Designing an antibody against the tRNA-binding domain of phenylalanine–tRNA ligase

The surface this antibody covers is a patch of short strands and neighbouring loops, with a mix of hydrophobic and charged side chains. It belongs to the tRNA-binding domain of the phenylalanine–tRNA ligase beta subunit from Pseudomonas aeruginosa. Every structure and binding effect here is a computer prediction, not a measurement.

Target: AGAFSGVVVGEVLSTEQHPDADKLRVCQVSNGSETFQVVCGAPNVRAGLKIPFAMIGAELPDDFKIKKAKLRGVESFGMLCSAKELQISEENAGLLELPADAPVGQDVR

Starting antibody Fv: VH: QVQLVQSGAEVKKPGSSVKVSCKASGYTFTFYDISWVRQAPGQGLEWIGGIDPKNGKTNYNAKFQGRVTITVDKSTTTAYMELSSLRSEDTAVYFCARETHYGYRFGMDVWGQGTTVTVSS VL: DIQMTQSPSSLSASVGDRVTITCKASQSIDEDLAWYQQKPGKAPKFLIYAAENLESGVPDRFSGSGSGTDFTLTISSLQPEDFATYFCQQVYSYPLTFGQGTKLEIK

HC and LC mark the antibody's heavy and light chains, each numbered sequentially. Every mutant is built from the best design so far, the incumbent, and compared with it.

HC T28I, in CDR-H1, performs about the same as the starting design in silico. Neither has a reliable pose on the target, so the swap from a polar to a hydrophobic side chain cannot be read from contacts. It is not kept.

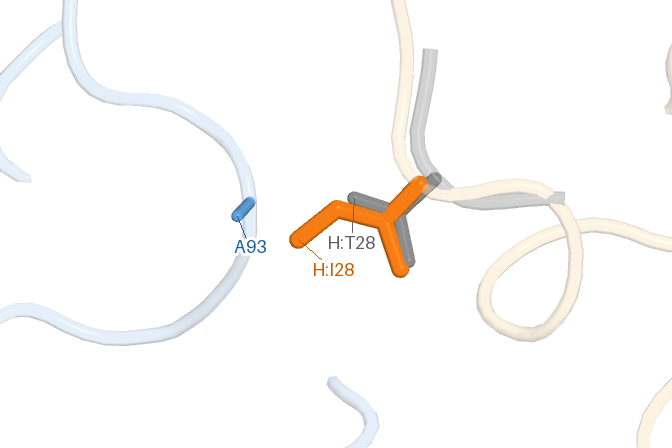
HC T28I near target A93, with the old side chain gray, the new one orange and the target blue. Throughout, dashed lines are the polar contacts of just the one model drawn; the text counts only contacts that most of the models share.

LC E31S, in CDR-L1, also ties and is set aside. Trading the negative charge for a small hydroxyl leaves the antibody's placement uncertain.

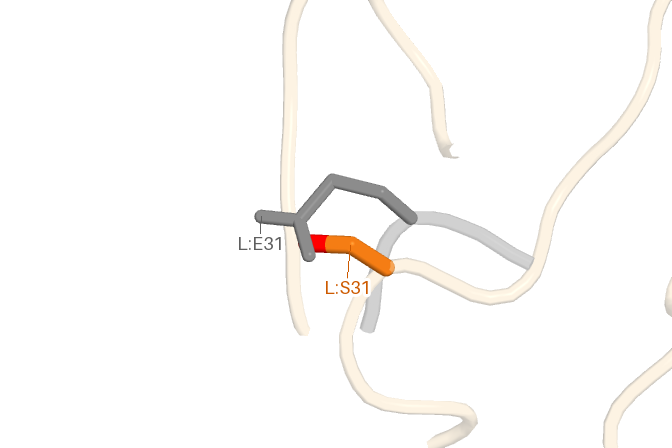
LC E31S, with no target residue close enough to draw.

HC Y104R, in CDR-H3, underperforms in silico. A flexible cation replaces an aromatic ring, which may mean the ring is useful, but neither pose is dependable enough to show why.

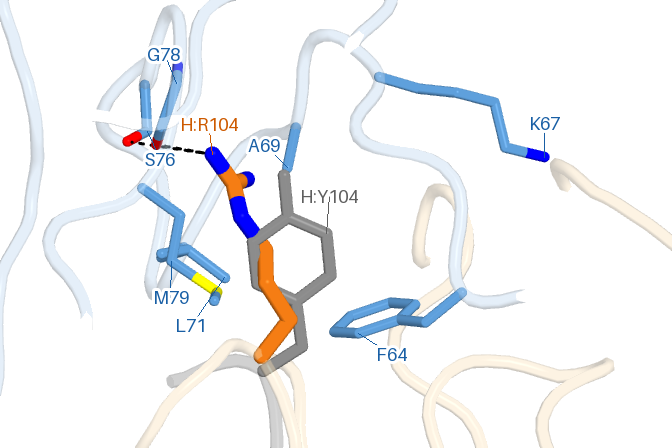
HC Y104R among target F64, K67, A69, L71 and M79.

The charge reversal LC D30R, in CDR-L1, underperforms too. Again there are no trustworthy contacts to explain the result, and the starting design stays.

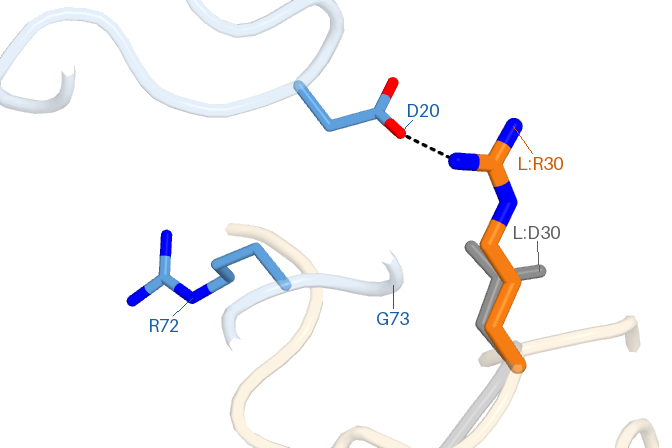
LC D30R near target D20, R72 and G73, with the old binder laid onto the new pose.

LC Y92Q, in CDR-L3, comes out level with the incumbent. The mutant does have an interpretable pose, with a backbone-to-backbone hydrogen bond from LC Q92 to target R72, but this brings no overall gain and it is dropped.

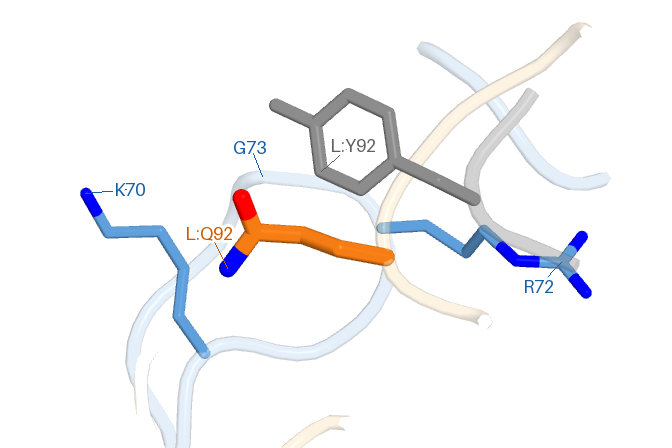
LC Y92Q beside target K70, R72 and G73.

LC Y94D, in the same loop, outperforms the starting design in silico. Where the tyrosine had no well-defined placement, the aspartate forms a salt bridge with target R72. Pairing these opposite charges plausibly anchors the light chain. This mutant becomes the incumbent.

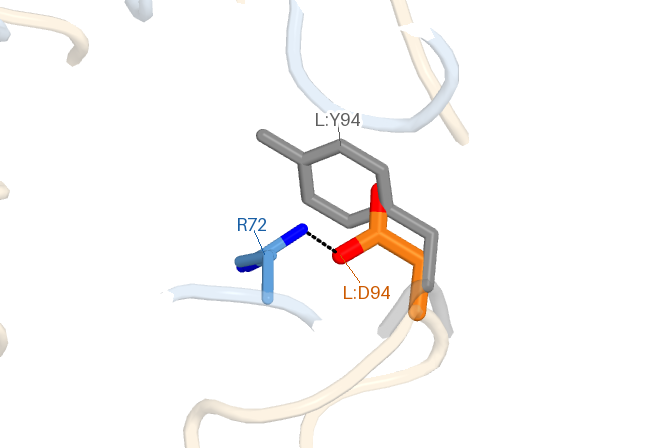
LC Y94D with target R72.

With HC H101E, in CDR-H3, the design underperforms. The histidine rests against target K23 and L24, whereas the glutamate leaves the pose uncertain. A carboxylate may be a poor replacement for a ring beside leucine, even with a lysine nearby.

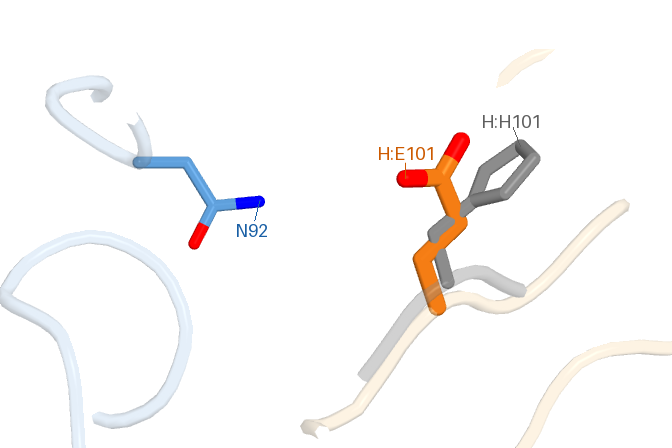
HC H101E near target N92, with the old binder laid onto the new pose.

The triple mutant LC D32Y, E52D and D94Y underperforms by a wide margin. In the incumbent, LC D32 in CDR-L1 hydrogen-bonds to the backbone of target R72, LC E52 in CDR-L2 pairs with target K67, and LC D94 pairs with target R72. With all three altered, no reliable pose remains, and this mutant alone cannot apportion the blame.

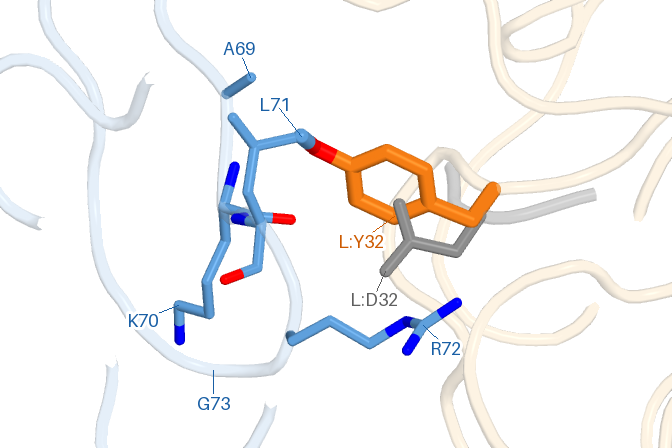
LC D32Y beside target A69, K70, L71, R72 and G73.

HC F31Y, in CDR-H1, makes no clear difference in silico. Both rings lie against target P43 and A93, so the hydroxyl seems to add little. Some contacts disappear elsewhere, including the salt bridge from HC K57 to target D22. Phenylalanine stays.

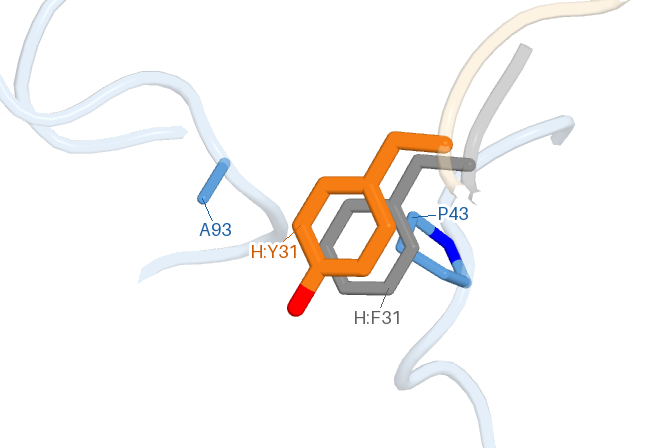
HC F31Y with target P43 and A93.

Together, HC K54E, HC Y102L and LC E31G outperform the incumbent. In CDR-H2, HC E54 grazes target K23, where the lysine had no stable contact and may have been repelled. In CDR-H3, HC L102 keeps the tyrosine's contact with target A42, but loses its packing against target G94 and its hydrogen bonds to the backbone of target G94 and L95. LC G31 gives up a faint contact with target K70.

Nearby contacts rearrange as well. HC T30 and D52 gain contacts with target K23, HC D52 comes close to the like-charged target D22, and the salt bridges from HC D33 to target K23 and from HC K57 to target D22 vanish. No single substitution can take the credit, and all three are carried forward.

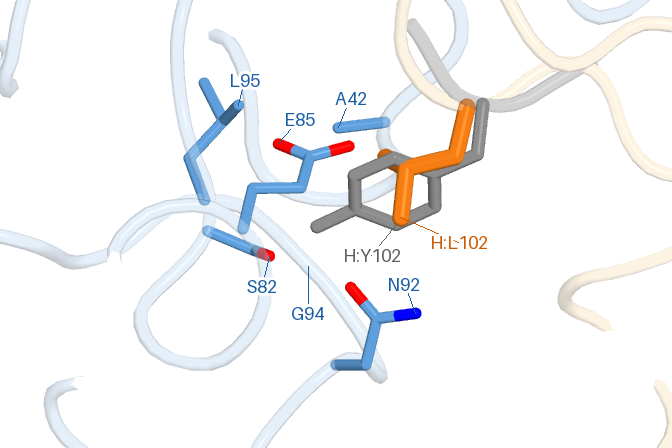
HC Y102L among target A42, S82, N92, G94 and L95.

LC L96Y, in CDR-L3, underperforms in silico. The leucine only brushes target R72, while the tyrosine leans on it and forms a hydrogen bond. However, LC D94 loses its salt bridge to that arginine and LC Y92 leaves target G73. These losses probably outweigh the gains, which include new heavy-chain contacts.

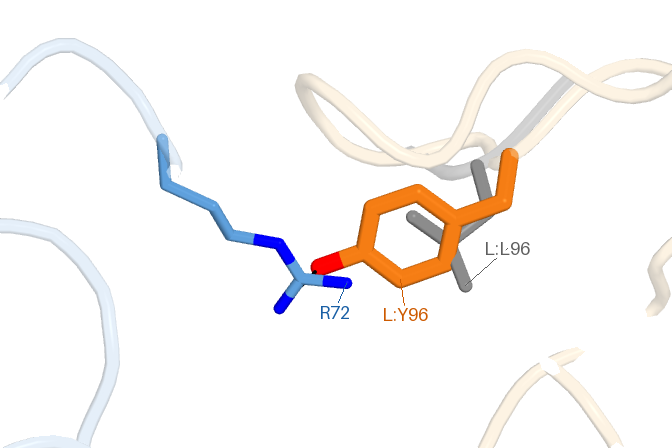
LC L96Y with target R72.

Combining HC Y32N, H101Y and F106Y also underperforms. HC N32, in CDR-H1, loses slight contacts with target K23 and N92. In CDR-H3, HC Y101 stays on target L24 and adds packing against target K23 and a backbone hydrogen bond with target G41, while HC Y106 covers target L24 and L71 as phenylalanine did. The HC D33 and K57 salt bridges even return, so the contacts do not explain the decline.

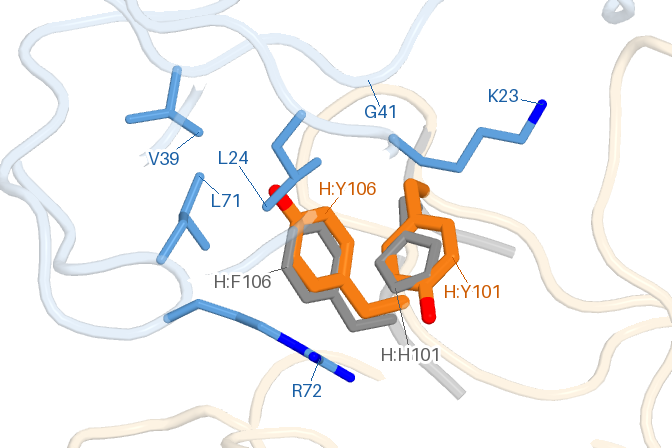
HC H101Y and F106Y near target K23, L24, G41 and L71.

LC S93Y, in CDR-L3, underperforms the incumbent. Like the serine, the tyrosine only skims target R72, so its extra bulk finds no new partner. Contact changes elsewhere are mixed and offer no clear cause.

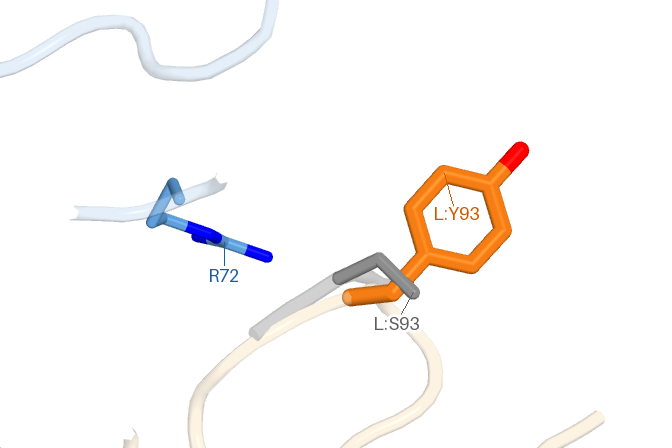
LC S93Y with target R72.

On its own, LC D32Y underperforms heavily in silico. The aspartate's hydrogen bond to the backbone of target R72 gives way to an uncertain pose, suggesting that a large ring does not fit here. This substitution could account for the earlier light-chain triple's decline, although its companions remain untested alone.

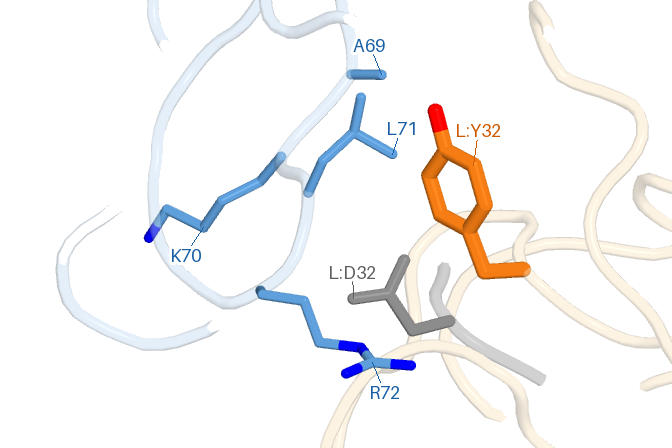
LC D32Y beside target A69, K70, L71 and R72.

HC L102R outperforms the incumbent by a large margin and replaces it. The leucine touches only target A42. The arginine keeps that contact, reaches target G94 and hydrogen-bonds to the backbone of target N92 and A93. Its long side chain ends in hydrogen-bond donors, which likely suit this loop's carbonyls. The original tyrosine also bonded to this loop, but is never compared with either replacement in isolation.

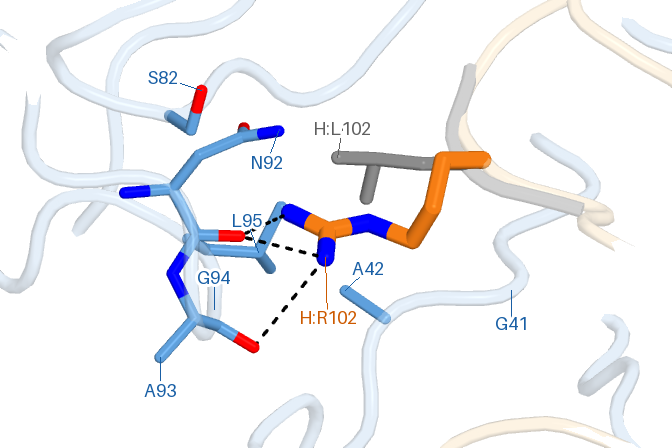
HC L102R among target A42, N92, A93 and G94.

HC Y104L underperforms in silico. The tyrosine spreads across target F64, I66, A69 and M79 and hydrogen-bonds to the backbone of target K67. Leucine reaches only target F64 and L71 and makes no such bond. Since arginine also fared worse here, the patch appears to prefer a broad aromatic ring with a polar tip.

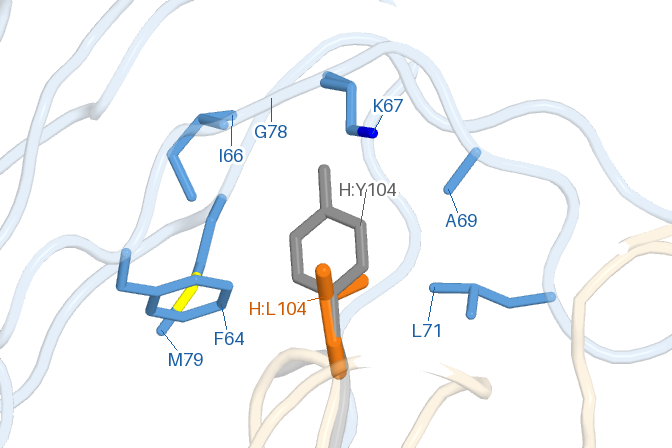
HC Y104L among target F64, I66, K67, A69, L71 and M79.

LC D32N outperforms the incumbent and is kept. Its hydrogen bond moves from the backbone of target R72 to that of target K70. LC D30 also gains a bond to that backbone, and LC Y92 settles against the same lysine, though a few contacts elsewhere are lost. Unlike tyrosine, asparagine preserves aspartate's size, and its amide can donate hydrogen bonds as well as accept them, which may suit this strand better.

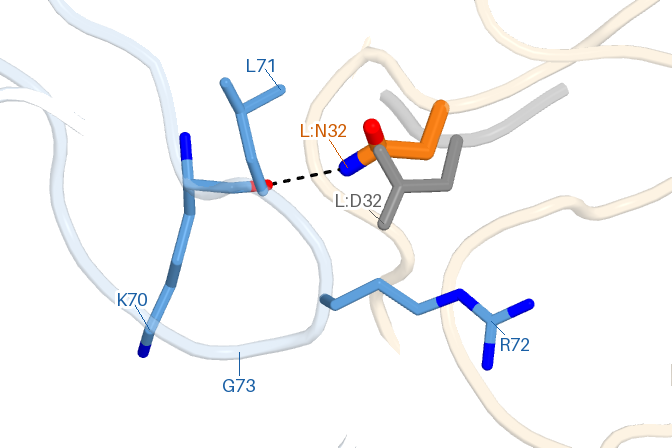
LC D32N beside target K70, L71, R72 and G73.

This last mutant is the best overall and far outperforms the starting design in silico. It carries HC K54E and Y102R, together with LC E31G, D32N and Y94D.

Final antibody Fv: VH: QVQLVQSGAEVKKPGSSVKVSCKASGYTFTFYDISWVRQAPGQGLEWIGGIDPENGKTNYNAKFQGRVTITVDKSTTTAYMELSSLRSEDTAVYFCARETHRGYRFGMDVWGQGTTVTVSS VL: DIQMTQSPSSLSASVGDRVTITCKASQSIDGNLAWYQQKPGKAPKFLIYAAENLESGVPDRFSGSGSGTDFTLTISSLQPEDFATYFCQQVYSDPLTFGQGTKLEIK

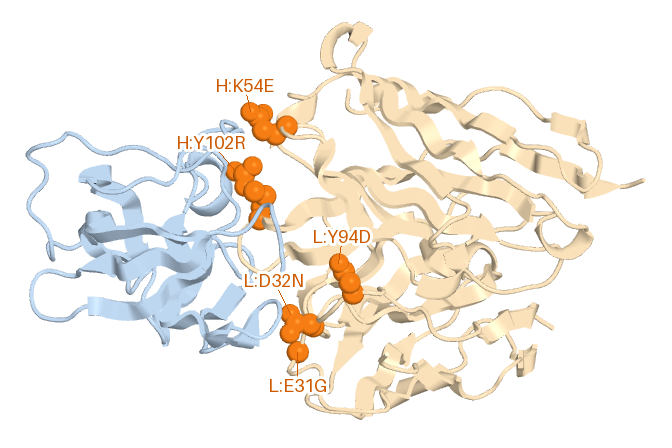
The final complex, with the target pale blue, the binder pale orange and the side chains that differ from the start as orange spheres.

The predictions favor a hydrophobic center ringed by polar partners. Rings carry the center: HC Y104 on the patch around target F64 and M79, HC F106 and H101 on target L24, and HC F31 on target P43 and A93, where tyrosine does about as well. Acidic side chains meet the target's basic ones, with LC D94 and HC E99 at target R72, LC E52 at target K67 and HC D52 at target K23, although only LC D94 is tested alone. For the target's exposed backbone, the favored partners are a long hydrogen-bond donor, HC R102, and a compact amide, LC N32.

The predictions argue against replacing HC Y104 with leucine or arginine, putting glutamate at HC 101 or reversing the charge of LC D30. They also disfavor bulky tyrosines at LC 93, 94 and 96, and most strongly at LC 32.